# Reading the interface of a ThsB minibinder

The target was the TIR-like domain-containing protein ThsB, from the bacterial Thoeris antiphage system, and the binder was a 71-residue miniprotein.

Target sequence: MAANVFVSYDHDDQKQVGGFRLLKNNPKHPLDFHDHSLKEPVTGRSGKSIKYPPSDPRSKPVRDEILKKFDRCSKLVVLIGDGTHKSDWVEWEINTFFKMKKELSGENTWKRIRGMTLKGSDQATIPSALLNQSTKVLAWDPEALDKWLDQDPDA

Starting binder: SHYYDFEGAEELDLDKDLEAIKEFLKELDYEYDSEEDLRKLLKKEVIYKNKNGQLLVVPREDYEEYLRRKQ

Predicted structure:
């Protein structure tokens, strides 16, 4: 049974994140998970995307949609490019997922979050939210990530 | 996470855009053996160009949902 995963990433990395998702279709080494990440912008009154920081009251519809996705997910994968550490939304997603799952999992919550650097970003600054939670961060290694995705975080 | 960037999206066609698709997949280190593999891939995935000329890839299911909502 494939894990239900939210993939957190910075907008500037969208091409490489698309490449990551394609691995699900790689016939030699399929990466097996259900991706519950956000896909469409939440629109405001004008029909324009809501594009405010996570702390802004106007971002509540976006926060609510992410929380709904998180409720369906057992794991968070953070894909790290050169600017990911500066993303307020990635930071909020990490902290919020950790808090939500800590109430459910206690001491095993760190088993539900994993970072992986994207290709070419081996020297990227790691988001402090991952470091503060003592989560593991891999260099680009989809096979290692896939093995982790198969692990039961409650074992 | 971020939303998909669908602004100005134009879907690439395997018959018309074969070389662009091959180059894009090479940049992503996506391995395939034949054009038939690409045809199977594109039944599940959409490769498209956004308003800035950037090539991106998303699941076909998500692209089709975008098209429904756009209408």
């Amino acid at each position: 049974m494939a894990a239900n995963v939210f993939v957190s990433y910075d907008h500037d990395d969208q091409k490489q994140v698309g490449g990551f998702r394609l691995l699900k279709n790689n016939p030699k080494h399929p990466l097996d998970f259900h991706d519950h990440s956000l896909k469409e912008p939440v629109t405001g009154r004008s029909g324009k995307s809501i594009k405010y920081p996570p702390s802004d009251p106007r971002s509540k519809p976006v926060r609510d949609e992410i929380l709904k996705k998180f409720d369906r997910c057992s794991k968070l994968v953070v894909l790290i490019g050169d600017g990911t550490h500066k993303s307020d939304w990635v930071e909020w997603e990490i902290n919020t997922f950790f808090k939500m799952k800590k109430e459910l999992s206690g001491e095993n919550t760190w088993k539900r979050i994993r970072g992986m650097t994207l290709k070419g970003s081996d020297q990227a600054t790691i988001p402090s939210a991952l470091l503060n939670q003592s989560t593991k961060v891999l260099a680009w290694d989809p096979e290692a990530l896939d093995k982790w995705l198969d692990q039961d975080p409650d074992a | 996470s971020h939303y998909y960037d669908f602004e100005g999206a134009e879907e690439l066609d395997l018959d018309k855009d074969l070389e662009a698709i091959k180059e894009f997949l090479k940049e992503l280190d996506y391995e395939y053996d034949s054009e038939e593999d690409l045809r199977k891939l594109l039944k599940k995935e959409v490769i498209y160009k956004n308003k800035n000329g950037q090539l991106l890839v998303v699941p076909r299911e998500d692209y089709e949902e975008y098209l429904r909502r756009k209408q």

The site centered on a target helix carrying Gln14, Lys15, Gly18, Gly19 and Leu22. Nearby target loops supplied Tyr9, His11, Asn26, Lys28, Lys119 and the stretch Lys39–Glu40–Pro41.

Every structure and effect below comes from a computational model's assessment of the interface, not from measurement. Each design was compared with the template, the best design up to that point. Mutated residues belong to the binder, and the partners they touch belong to the target.

## 1. Asp5→Val

Asp5, in the binder's N-terminal loop, hydrogen-bonded through its backbone to target Gln14. Valine was disfavored by the calculation and held no lasting contact. Because the bond came from the backbone, aspartate may have helped indirectly, by shaping the loop.

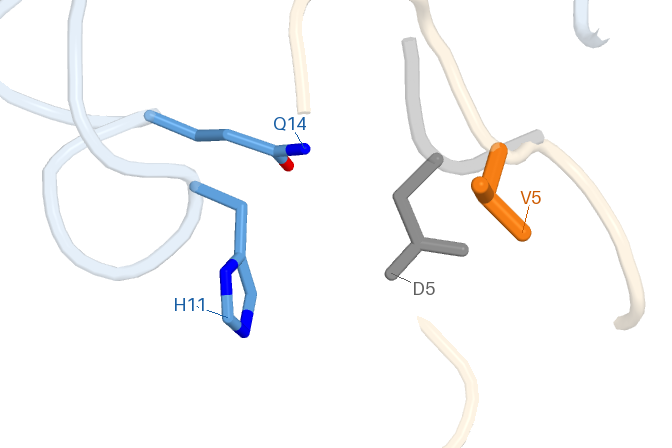
Asp5→Val near target His11 and Gln14, with the old side chain gray, the new one orange and target residues blue. Only one of the repeated predictions is pictured each time, with dashes for its possible hydrogen bonds; the discussion ignores those that don't recur across predictions.

## 2. Asp29→Gln + Leu56→His

Loop residue Asp29 formed a salt bridge with target Lys119, while Leu56, in the second strand, lay against Gln14 and Lys15. The pair scored below the template. Gln29 reached Lys119 with only a neutral hydrogen bond, and His56 kept the leucine's partners. Either the lost charge or the more polar ring could have been responsible.

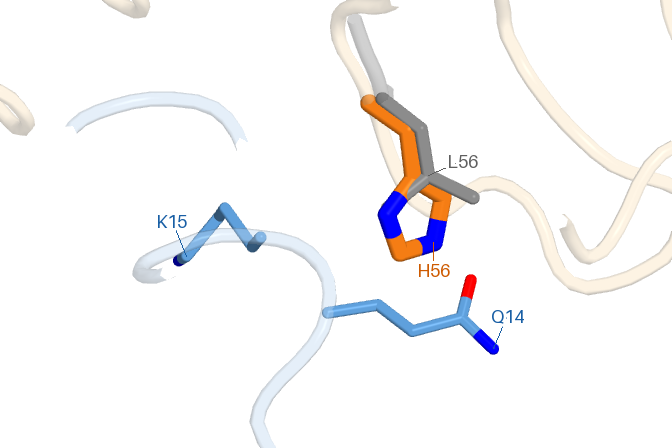
Leu56→His beside target Gln14 and Lys15.

## 3. Val57→Leu

Val57, also in the second strand, rested on target Gly18 and Leu22. Leucine was predicted to be strongly deleterious, and the model could not place the binder reliably. Glycine lets a partner approach a helix closely, so a longer side chain probably lacked room.

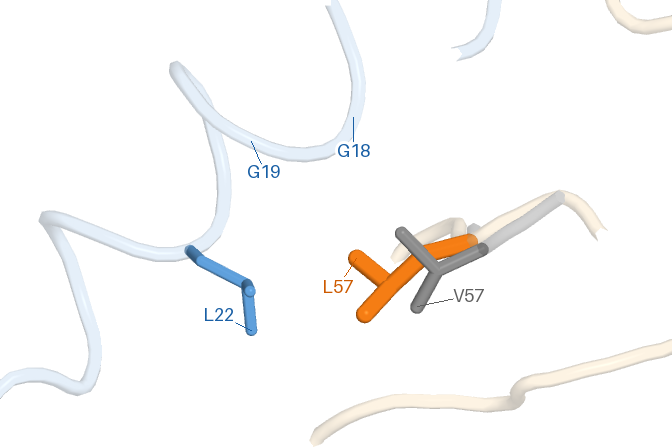
Val57→Leu facing target Gly18, Gly19 and Leu22.

## 4. Asp5→Thr + Phe24→Glu

Asp5 supplied the backbone bond to target Gln14, and Phe24, in the first helix, leaned on Lys15. This design scored far below the template, with no dependable binding geometry. Glutamate might have complemented lysine's charge, but it removed an aromatic surface suited to lysine's hydrocarbon stem. The two effects could not be separated.

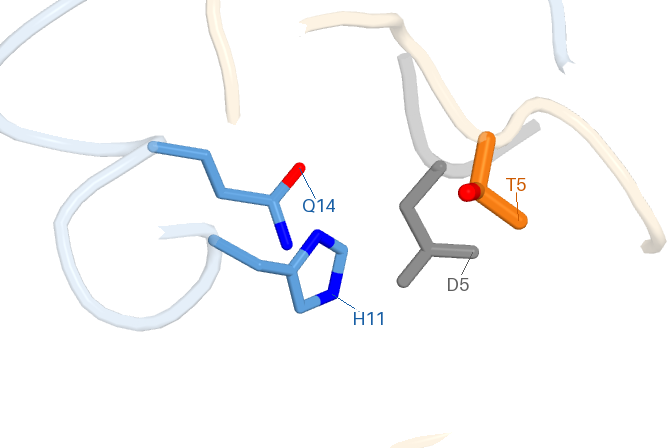
Asp5→Thr near target His11 and Gln14.

## 5. Asp5→Leu

Asp5 again started with its backbone bond to target Gln14. The calculation disfavored leucine, which found no persistent partner. Binder Ser1 also lost its bond to Glu93, and His2 left His11. As with valine, a hydrophobic replacement seemed to unsettle the loop.

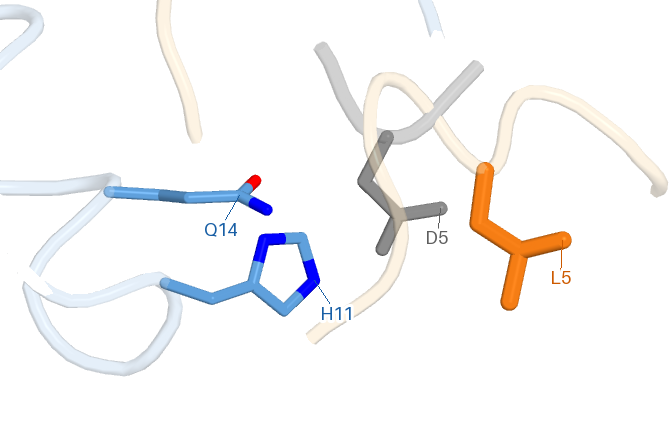
Asp5→Leu alongside target His11 and Gln14.

## 6. Phe6→Val + Glu31→Gln

Phe6 touched target Glu40 and Glu31 formed a salt bridge with Lys28, both from loops. The combination was predicted to be deleterious. Val6 lost steady contact, Gln31 made a backbone bond to Asn26 instead of the bridge, and binder His2 traded His11 for target Phe6 and Leu38. Losing either the ring or the charge could explain the decline.

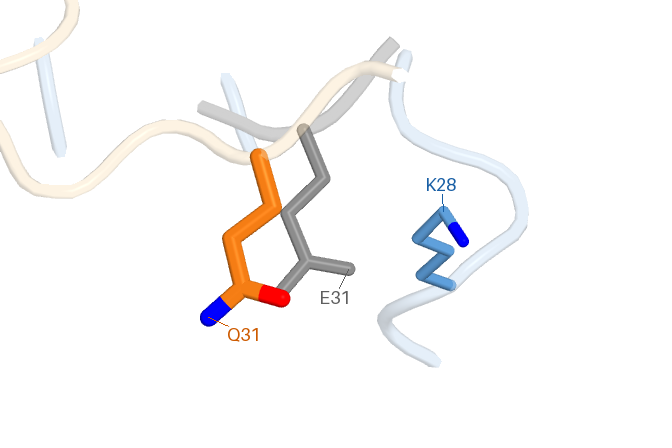
Glu31→Gln near target Lys28.

## 7. Lys44→Arg + Val57→Leu

Lys44, in the second helix, lay against target Asn25, and Val57 covered Gly18 and Leu22. The design was strongly disfavored, and its placement was uncertain. Leu57 alone had done the same, so little could be learned about arginine.

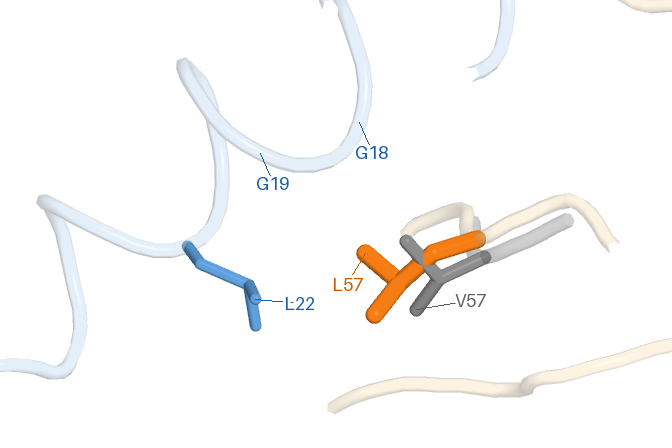
Val57→Leu opposite target Gly18, Gly19 and Leu22.

## 8. Val57→Ala + Tyr66→Arg

Val57 met target Gly18 and Leu22, while Tyr66, in the third helix, met Glu40. Together the mutations scored far below the template. Ala57 retained only Leu22 and Arg66 merely grazed Glu40, although binder Glu31 gained bonds to Asn26 and His29. Alanine may have underfilled a space that leucine overfilled, but Arg66 could also have contributed.

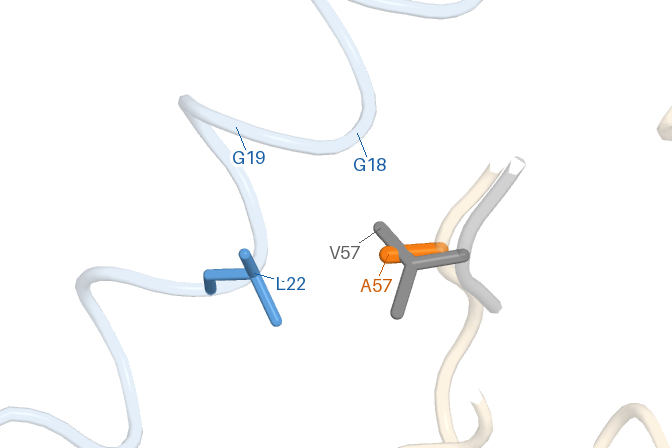
Val57→Ala with target Gly18, Gly19 and Leu22.

## 9. His2→Asp

His2, in the N-terminal loop, made a backbone bond to target Tyr9 and touched Tyr9, Asp10 and His11. Aspartate was predicted to be beneficial, and this design became the template. Asp2 gave up Asp10, kept the other contacts and added a hydrogen bond to Gln14, while binder Ser1 gained one to Glu93. These polar links plausibly secured the end of the chain.

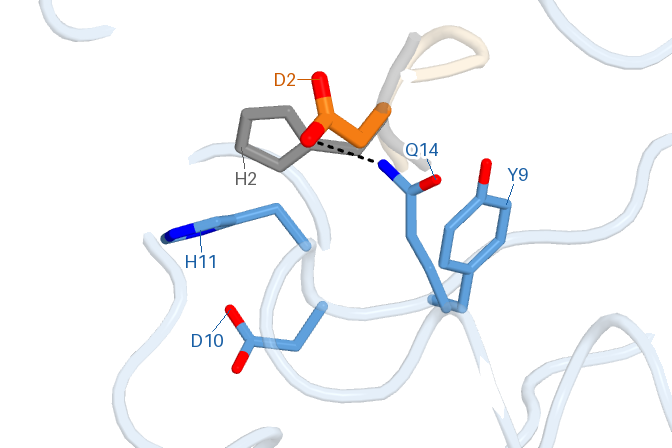
His2→Asp among target Tyr9, Asp10, His11 and Gln14.

## 10. Tyr4→Ala + Arg69→His

Tyr4 lay against target Arg21 and Lys39 and shared a backbone-to-backbone bond with Lys39. Arg69, in the third helix, only brushed Glu40. The calculation strongly disfavored the pair. Ala4 had just marginal contact with Gln14 and Pro41, His69 had no stable partner, and binder Asp2 and Tyr3 lost their bonds to Gln14. Tyr4's larger interface role made its removal the likelier cause, though it was not isolated.

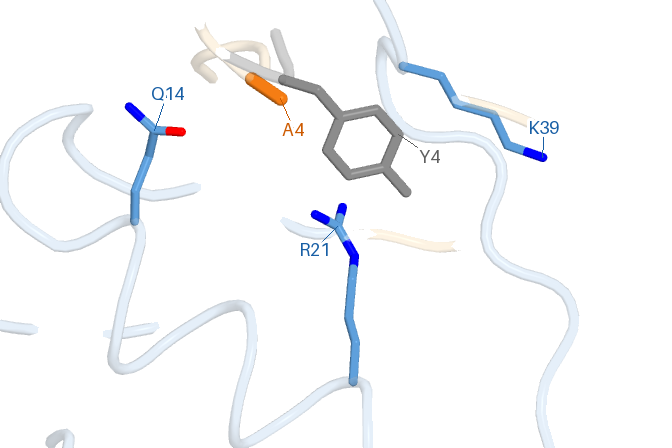
Tyr4→Ala near target Gln14, Arg21 and Lys39.

## 11. Leu28→Ile

Leu28, in the first helix, nestled against target Lys15, Gln16 and Gly19. Its isomer scored far below the template. Ile28 lost Gln16, and the binder's first three residues lost bonds to Glu93 and Gln14. Branching nearer the backbone probably spoiled a close fit, with effects reaching across the interface.

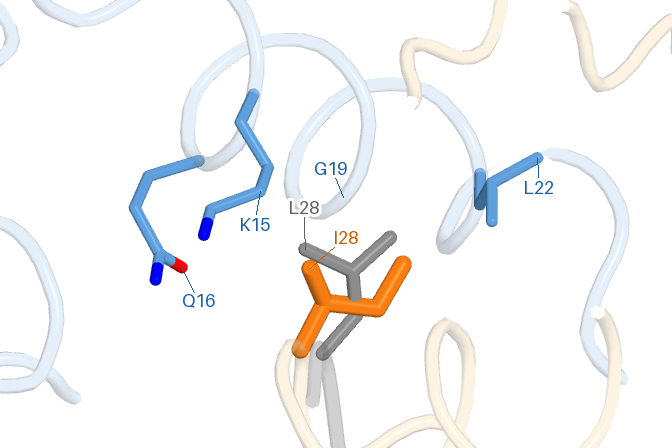
Leu28→Ile beside target Lys15, Gln16, Gly19 and Leu22.

## 12. Glu31→Ala

In this template, Glu31 made only glancing contact with target Lys28. Alanine was predicted to be neutral, so the template stayed. Ala31 lightly touched Asn26 and Lys28, suggesting that the glutamate had contributed little here.

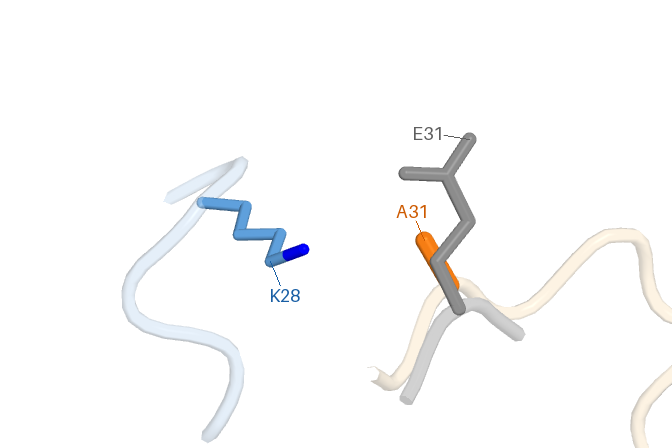
Glu31→Ala near target Lys28.

## 13. Tyr3→Asn + Tyr4→Phe

Tyr3 covered target Lys39, Glu40 and Pro41 and made a backbone bond to Gln14, while Tyr4 engaged Arg21 and Lys39. The design was disfavored. The binder shifted, putting Asn3 against target Arg45 and Phe4 against Pro41, and Ser1 lost its hold on target Phe6, Tyr9 and Glu93. The two tyrosines together appeared to keep the loop in register.

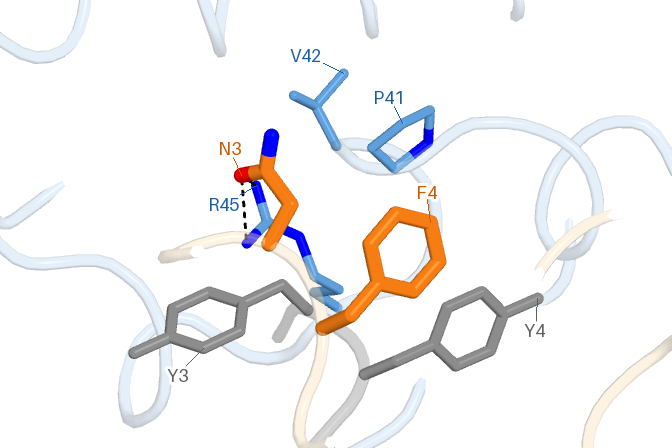
Tyr3→Asn + Tyr4→Phe near target Pro41, Val42 and Arg45, with the old binder overlaid on the new pose.

## 14. Asp2→His + Glu45→Asp

Asp2 contacted target Tyr9, His11 and Gln14. Glu45, in the first strand, touched Leu22 and hydrogen-bonded to Asn25. The pair was favored by the calculation and became the template.

His2 kept Tyr9 and His11 but not the Gln14 bond, and binder Ser1 and Tyr3 each lost a hydrogen bond. Asp45 kept both partners, while binder Leu41 gained contact with Leu22 and Glu31 a backbone bond to Asn26. With His2 restored, only Asp45 distinguished this design from the start, so it accounted for the gain over that sequence. Its shorter side chain may have let the binder settle closer around Leu22.

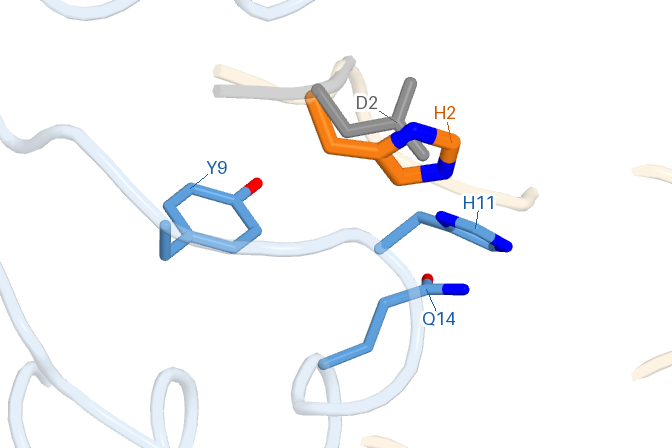
Asp2→His among target Tyr9, His11 and Gln14.

## 15. Tyr3→Arg + Leu55→Tyr

Tyr3 spanned target Lys39, Glu40 and Pro41, while Leu55, in the second strand, scarcely reached Lys15. The change was predicted to be strongly deleterious. Arg3 kept Glu40 and Pro41 and bonded to the backbone of Ile50, but left Lys39, and binder Tyr4 lost Arg21. Tyr55 remained peripheral. A flexible cation may have replaced the ring poorly, though a cost from Tyr55 could not be excluded.

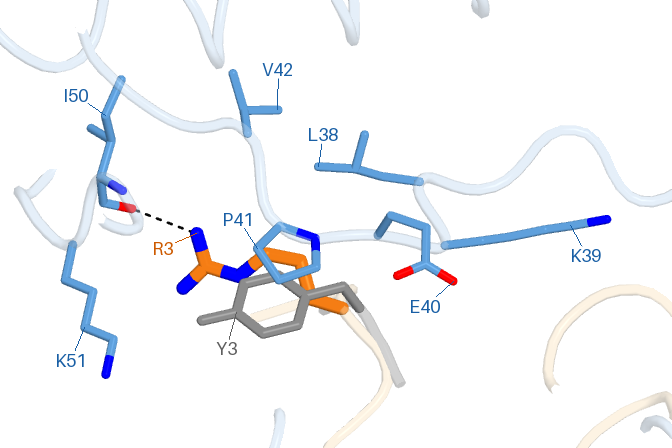
Tyr3→Arg near target Leu38 through Val42, Ile50 and Lys51.

## 16. Tyr30→Arg + Leu56→Val

Loop residue Tyr30 lay across target Leu22, Leu23 and Asn26, and Leu56 met Gln14 and Lys15. The design scored far below the template and yielded no trustworthy arrangement. Arginine beside two leucines and a shorter side chain at 56 could each have weakened the predicted packing.

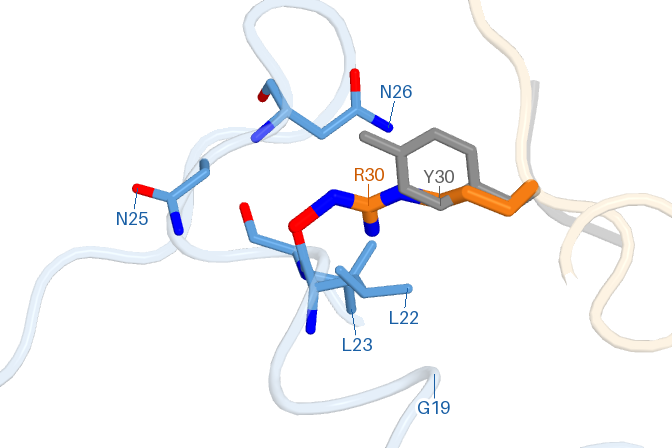
Tyr30→Arg with target Gly19, Leu22, Leu23, Asn25 and Asn26.

## 17. Glu27→Pro

Glu27, in the first helix, formed a salt bridge with target Lys15. Proline was strongly disfavored. The bridge vanished, leaving a faint contact with Lys119, and binder Leu28 lost Lys15 and Gln16. New contacts with target Asn26, Lys28 and His29 did not compensate. Proline lacks both a charge and a backbone NH, and probably distorted the helix.

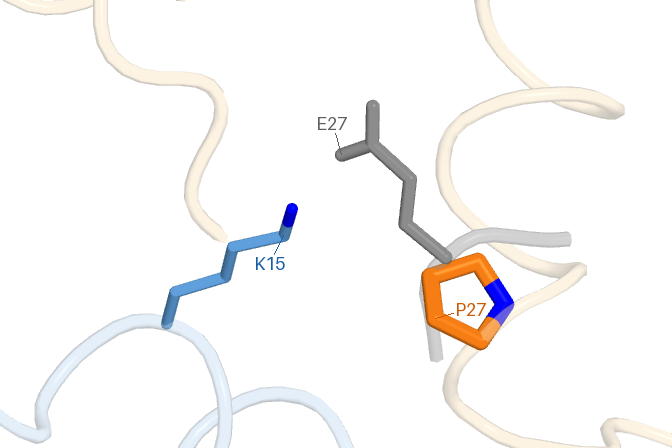
Glu27→Pro beside target Lys15.

## 18. Glu27→Asp + Tyr30→Lys

Glu27 paired with target Lys15, and Tyr30 covered Leu22, Leu23 and Asn26. The model predicted a strongly deleterious effect. Asp27 preserved the salt bridge, but Lys30 only skimmed Leu22, and binder Glu31 lost its bond to Asn26. This pointed toward the missing aromatic ring, in keeping with design 16, although neither design changed Tyr30 alone.

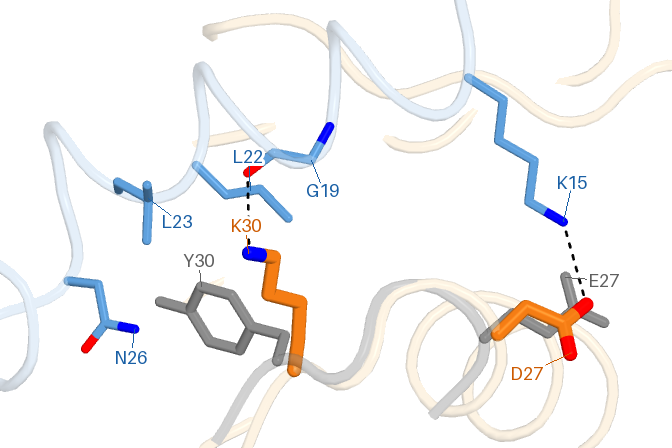
Glu27→Asp + Tyr30→Lys near target Lys15, Gly19, Leu22, Leu23 and Asn26.

## What the predictions favored

Design 14 was the best overall. It carried only Glu45→Asp, scored far above the start and had a confidently predicted interface.

Final binder: SHYYDFEGAEELDLDKDLEAIKEFLKELDYEYDSEEDLRKLLKKDVIYKNKNGQLLVVPREDYEEYLRRKQ

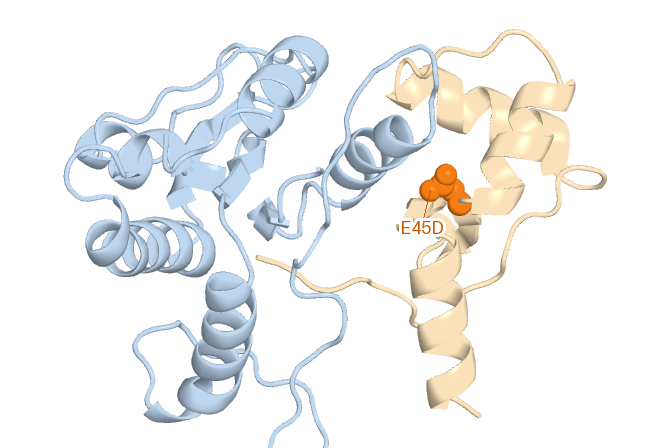
The final complex, with the target pale blue, the binder pale orange and the side chain differing from the start as orange spheres.

Against the target helix, the predictions favored closely fitted hydrophobic side chains: leucine at binder position 28 by Gly19 and valine at 57 by Gly18. Beside target Leu22, they preferred a short aspartate at 45, bonded to Asn25. Evidence from paired mutations also supported keeping Phe24, Tyr30 and Leu56.

In the N-terminal loop, the calculations favored Asp5 and, less directly, Tyr3 and Tyr4 against the target's Lys39 loop. Position 2 accepted histidine or aspartate, and position 31 tolerated alanine. Binder Glu27, Asp29, Asp33 and Asp62 met target Lys15, Lys119, Lys28 and Lys39 respectively, suggesting that acids suit these lysines, although the last two binder positions went untested.

The predictions argued against isoleucine at 28, extra bulk at 57, proline at 27, hydrophobic replacements at 5 and, more tentatively, exchanging interface aromatics for small or charged residues.